# Nanobody mutations at the FliS interface

The target was the bacterial flagellar secretion chaperone FliS.

Target sequence: MYTSLNRRAASAYAQVGVQSSVDGASPHQLIQLLFDALEKALNAAKGALQRGDIGEKGVQIGKAVRILEEGLKASVNPDEGGELAQNLISVYDYSITQLTLANLRNDAALLQSAQDVLAPIANGWRDIANTPAVAGT

Starting nanobody, numbered sequentially along the chain: EVQLLESGGGEVQPGGSLRLSCAASGFTVSSYAMSWYRQAPGKQREWVSVIIDEIITFYAESVKGRFTISRDNAKNTLYLQMSSLRAEDTAVYYCAKIDLFIFRMDAYWGQGTLVTVKP

Structure prediction before any mutation:
């Protein structure tokens, strides 16, 4: 019984490739869900800000900051990614700062600055799905 | 040592409800993405749901609107509330701790709990 649990743990560490065959949420798909939710929240916050809906703007910026902090930034392991991991963490931290200030100041330019730095990363992540056998090595 | 203990499975009638629990030890559930998977006999294991935090949750299309993932951080426990159960929901359900990295995913699995929806 304890032996099978240990084997399952060891198997899980070795199963990055096997996870890609599981229907639904591969590693790439989980990160893509976060980027999609982030884009949706930022667009909703921008729309709310343009129409003067300060309450909805705050809700959507708060959601975007949670996605960045609790999902995307938390998913980066600095011990394993080297310079790329540090750059991603820096971009996520910059974006969180810009969004926090945009929320405090109702400043569409600060909101846009976060969108501008996040878009290339989200697009690059989407493009990885079309590059077979690279993820997880 | 990471341990995940699923419970709450059993037999139900179509349209019935069950709540699955996953008691965690060796880590804090609120610090990680937590997920439910299921495996029907003769099928591949499939993803059911993931919780990133209490606001950020995602569901497979086949369970959306019927299942709710949640957690109780004080009890260090993950839940799956299942309702409107169908025969196709019959499976062993697994709790997973997800270490999600940009370049890979590491998962720690429990032993599973069987859910049987009787015809």
């Amino acid at each position: 019984m304890y032996t099978s649990l240990n084997r399952r743990a060891a198997s899980a560490y070795a199963q990055v490739g096997v996870q890609s065959s599981v229907d639904g949420a591969s590693p790439h798909q989980l990160i893509q869900l976060l980027f999609d939710a982030l884009e949706k929240a930022l667009n909703a916050a921008k729309g709310a800000l343009q129409r003067g809906d300060i309450g909805e703007k705050g809700v959507q910026i708060g959601k975007a900051v949670r996605i960045l902090e609790e999902g995307l930034k938390a998913s980066v392991n600095p011990d394993e990614g080297g310079e790329l991991a540090q750059n991603l963490i820096s971009v996520y931290d910059y974006s969180i700062t810009q969004l926090t200030l945009a929320n405090l100041r109702n400043d569409a330019a600060l909101l846009q600055s976060a969108q501008d730095v996040l878009a290339p990363i989200a697009n690059g992540w989407r493009d990885i799905a079309n590059t077979p056998a690279v993820a997880g090595t | 040592e990471v341990q995940l203990l699923e419970s709450g499975g059993g037999e139900v009638q179509p349209g019935g409800s069950l709540r699955l629990s996953c008691a965690a030890s060796g880590f804090t559930v609120s610090s990680y993405a937590m997920s439910w998977y299921r495996q029907a006999p003769g099928k591949q294991r499939e993803w059911v749901s993931v919780i990133i935090d209490e606001i950020i949750t995602f569901y497979a299309e086949s369970v959306k609107g019927r299942f709710t993932i949640s957690r109780d951080n004080a009890k260090n426990t993950l839940y799956l509330q299942m309702s409107s159960l169908r025969a196709e929901d019959t499976a062993v359900y697994y709790c997973a701790k997800i270490d999600l990295f940009i370049f890979r995913m590491d998962a720690y699995w429990g032993q599973g709990t069987l859910v049987t929806v009787k015809p």

All structures and binding effects described here, however plausible, were computed rather than measured.

## CDR3 and neighbouring CDR2

The first design, I52M+I102T, came out behind the starting nanobody in the prediction. Binder I52 had only grazed FliS, whereas I102 in CDR3 had nestled against target V76, L88 and W125, with a backbone hydrogen bond to S75. The variant could not be placed reliably. A small, polar threonine probably suited that hydrophobic patch poorly, but the two mutations were not separated.

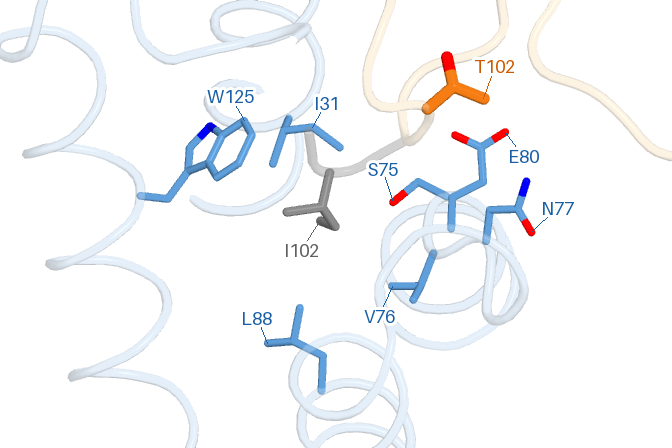
I102T overlaid on the earlier pose, with the old side chain gray, the new one orange, and target residues including V76, L88 and W125 blue. Dashes in these pictures mark polar contacts in a single prediction; the text follows the consensus of the predictions, so the two can differ.

L100V, also made from the start, was expected to reduce affinity. The leucine had reached target P27, L30, I31 and S75, and no dependable complex emerged with valine. Since valine is hydrophobic but one carbon shorter and differently branched, reach and shape seemed to matter here.

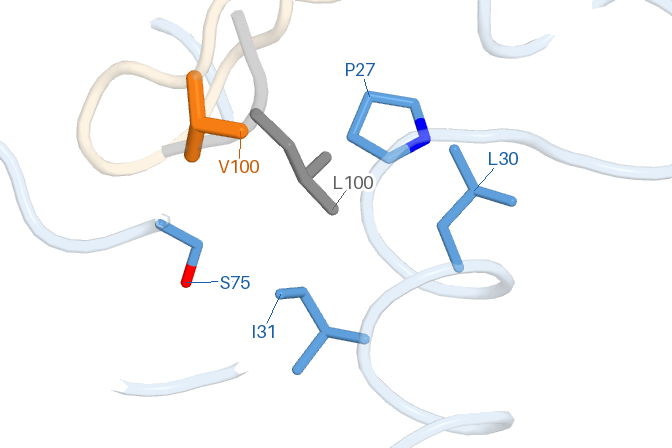
L100V overlaid on the earlier pose beside target P27, L30, I31 and S75.

With I55D+F101N, computed binding went up sharply. In CDR2, I55 had simply leaned on target R66, while aspartate kept that contact and added a salt bridge. In CDR3, F101 had rested against target N77, while asparagine hydrogen-bonded to target E80. Elsewhere, binder I52 settled against target L34, and binder I102 left target V76. Both mutations matched polar side chains to polar surface, so either could have driven the gain. This design became the reference, the best so far and the basis for further mutations.

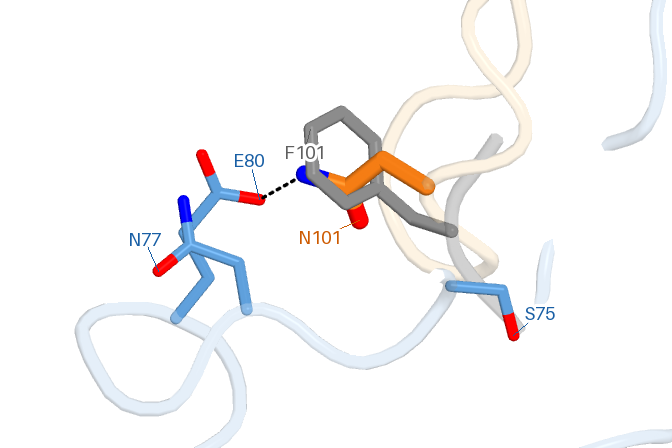
F101N with target S75, N77 and E80.

## The surface around target L30 and L34

F58Y+L100W+F103N brought a large predicted loss. In the reference, binder F58 covered target L33, L34 and A37, binder L100 lay by target L30 and I31, and binder F103 met target E80, G81 and A85. The variant's position was uncertain. An added hydroxyl at 58, excess bulk at 100 or the missing ring at 103 could each have disturbed the fit.

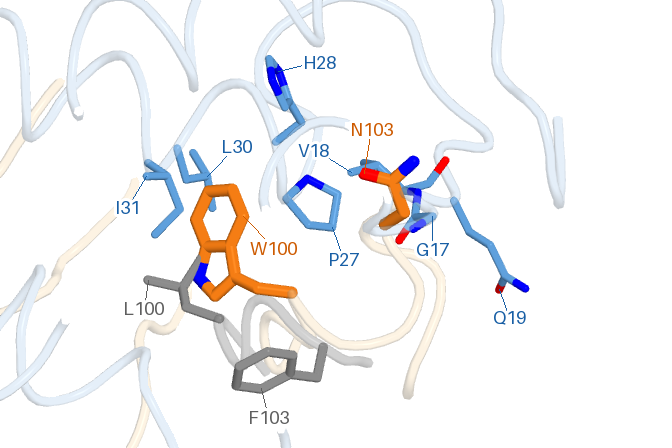
L100W+F103N overlaid on the earlier pose, with target Q19, P27, L30 and I31.

F58A alone fell far behind in the prediction. It removed the ring that had spanned target L33, L34 and A37, and no convincing binding mode remained. A methyl group was presumably too small to cover this nonpolar stretch of helix.

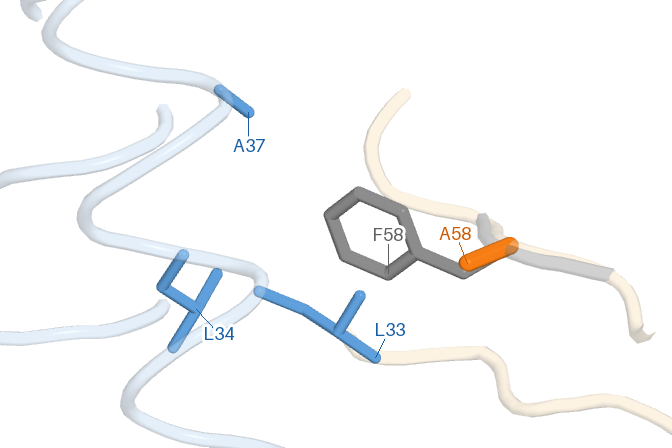
F58A overlaid on the earlier pose, facing target L33, L34 and A37.

For F58W+I102N, computed binding dropped steeply. Both mutations altered hydrophobic contacts, those of binder F58 around target L34 and those of binder I102 with target Y13 and W125. The new contacts could not be trusted, but tryptophan may have been too bulky, or asparagine too polar.

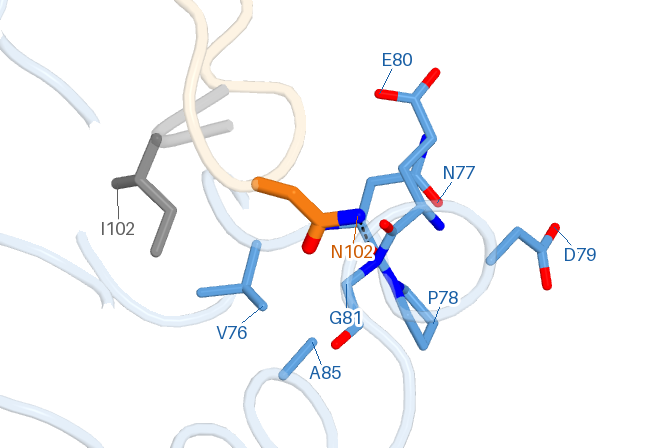
I102N with target V76, N77, E80 and A85.

## The end of CDR3 and the acidic stretch of CDR2

D106R was expected to enhance affinity and became the reference. Neither side chain at this CDR3 position held a lasting contact with FliS, so the contacts did not explain the gain. A longer-range effect of the charge reversal was one possibility.

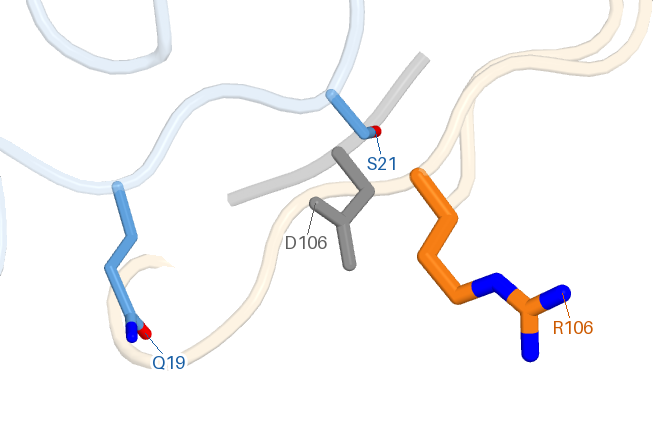
D106R with target Q19 and S21.

D53G+L100G+M105H came out far behind in the prediction. Binder D53 had sat near the like-charged target E70, binder L100 against target L30, I31 and S75, and binder M105 against target S26, P27 and L30. The modelling settled on no clear arrangement. Lost hydrophobic contact in CDR3 plausibly outweighed any relief of repulsion.

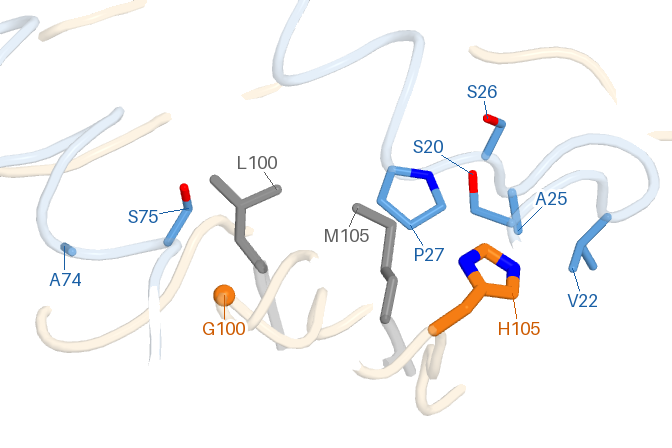
L100G+M105H with target A25, S26, P27 and S75.

A large predicted loss also followed D55I+F58L+I102V. Isoleucine at 55 still touched target R66 but could not form the salt bridge. Leucine at 58 kept target L33 and L34 but missed A37. Valine at 102 retained its backbone bond and added target V16 and W125. The first two mutations therefore looked the likelier causes, though none was isolated.

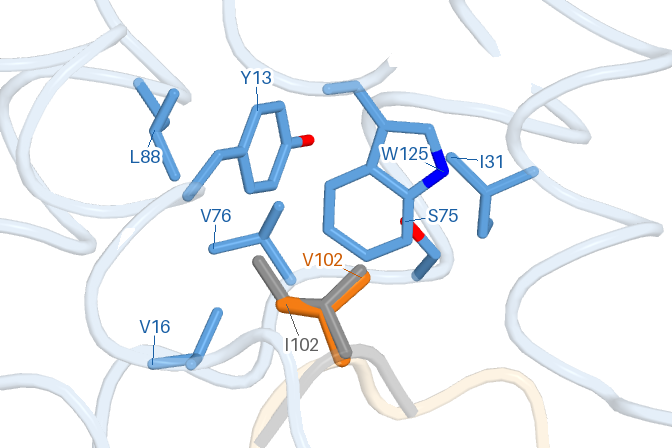
I102V among target Y13, V16, I31, S75 and W125.

Computed binding went down with D53G+M105R+A107E. Glycine removed a negative charge beside target E70, to which binder E54 gained a backbone hydrogen bond. However, arginine at 105 kept only target P27, giving up S26 and L30, and glutamate at the previously unengaged position 107 merely brushed P27. Placing charges beside this largely nonpolar patch may have cost more than CDR2 gained.

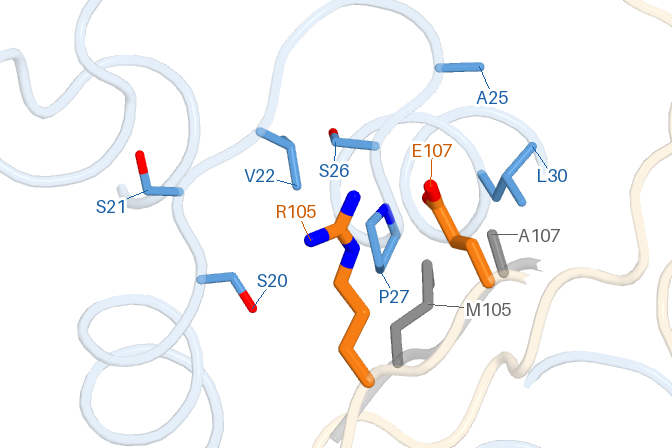
M105R+A107E with target S26, P27 and L30.

R104G was expected to reduce affinity greatly. The arginine had made only glancing contact with target E80 in the reference, too little to explain the effect, and the variant had no reliable placement. Lost charge attraction or a more flexible CDR3 could have been responsible.

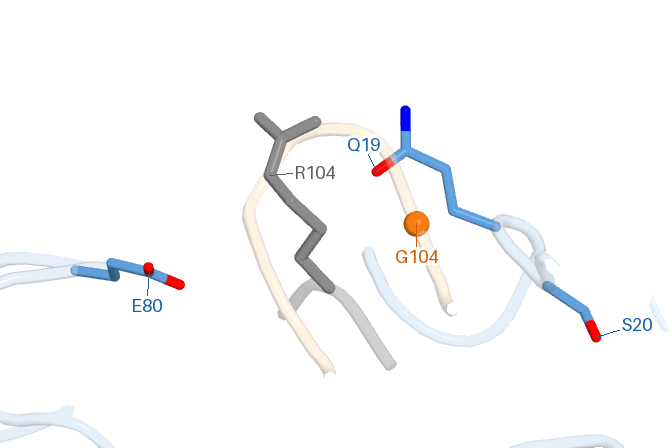
R104G overlaid on the earlier pose, with target Q19, S20 and E80.

D53G+M105L+R106K came out ahead in the prediction and became the reference. Glycine again removed a like charge near target E70, and the backbone bond from binder E54 reappeared. Leucine at 105 kept target P27 and exchanged S26 and L30 for H28 and W125, while binder W47 and V50 gained contact with target L30. Lysine at 106 only skimmed target P27. D53G had also appeared in losing designs, so the accompanying mutations evidently mattered, perhaps most of all a hydrophobic residue at 105.

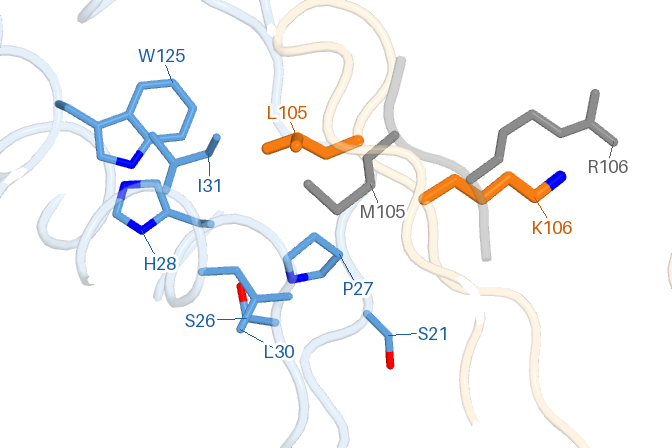
M105L+R106K with target P27, H28 and W125.

## Around target R66, E70 and E80

G53H+E54N produced a large predicted loss. Histidine lay against target E70, which glycine had scarcely reached. Asparagine hydrogen-bonded to E70, replacing the glutamate's backbone bond and removing its repulsion. These local changes looked harmless, but binder I102 lost its packing against target S75. A shift in loop shape or binding angle was possible, although the cause remained unclear.

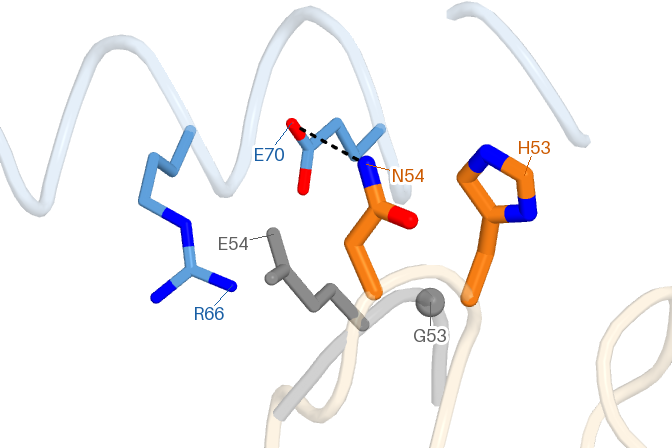
G53H+E54N with target R66 and E70.

E54R+D55R+F103I sent computed binding far down. Arginine at 54 gained a salt bridge with target E70, but arginine at 55 turned the bridge with target R66 into repulsion. Isoleucine at 103 kept target E80 and G81 while losing L84 and A85. Binder I102 also lost target S75, including the backbone bond, and W125. The new charge pair apparently could not offset these changes.

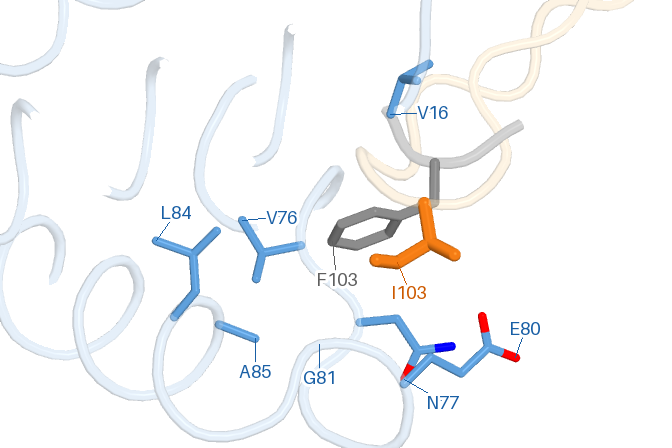
F103I with target E80, G81, L84 and A85.

D55I+N101L finished behind the reference in the prediction. Isoleucine touched target R66 without a salt bridge, and leucine rested on target S75 in place of the hydrogen bond to E80. Although binder I56 gained target L34 and I67, the result again suggested that at least one of those polar interactions was valuable.

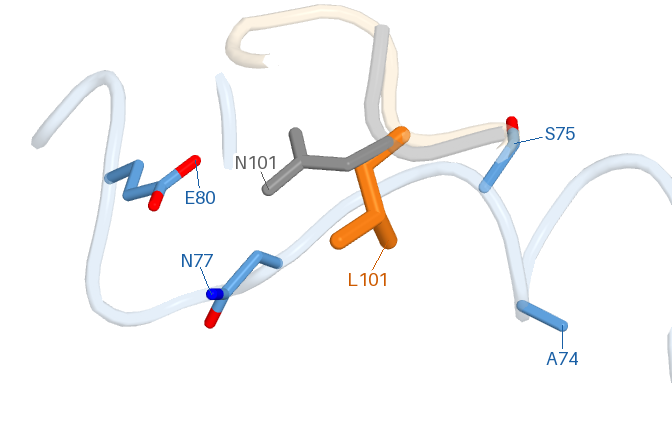
N101L with target S75, N77 and E80.

## The whole interface

The best design combined D53G+I55D+F101N+M105L+D106K relative to the start. It came out far ahead of the start in the prediction, with moderate confidence in its modelled interface.

Final sequence: EVQLLESGGGEVQPGGSLRLSCAASGFTVSSYAMSWYRQAPGKQREWVSVIIGEDITFYAESVKGRFTISRDNAKNTLYLQMSSLRAEDTAVYYCAKIDLNIFRLKAYWGQGTLVTVKP

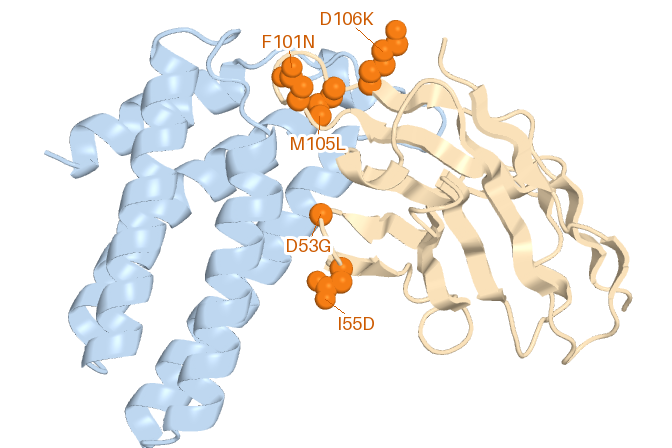
The final complex, with FliS pale blue, the nanobody pale orange and side chains that differ from the start as orange spheres.

The predictions favored a binder with well-fitted hydrophobic side chains: F58 over target L33, L34 and A37, and L100 against target L30 and I31. Single mutations supported both, as well as keeping binder R104, which finally formed a salt bridge with target E80. Combined mutations suggested keeping binder I102 by target Y13 and W125, binder F103 by target L84 and A85, and binder L105 by target P27.

Around these, the predictions favored aspartate at 55 for target R66, asparagine at 101 for target E80 and glycine at 53 near target E70, though none was tested alone. A basic residue at 106 was preferred to aspartate despite little contact. The changes to avoid, by the same predictions, were shrinking the hydrophobic anchors or making them polar, facing target R66 with a positive charge, and putting glycine at 104.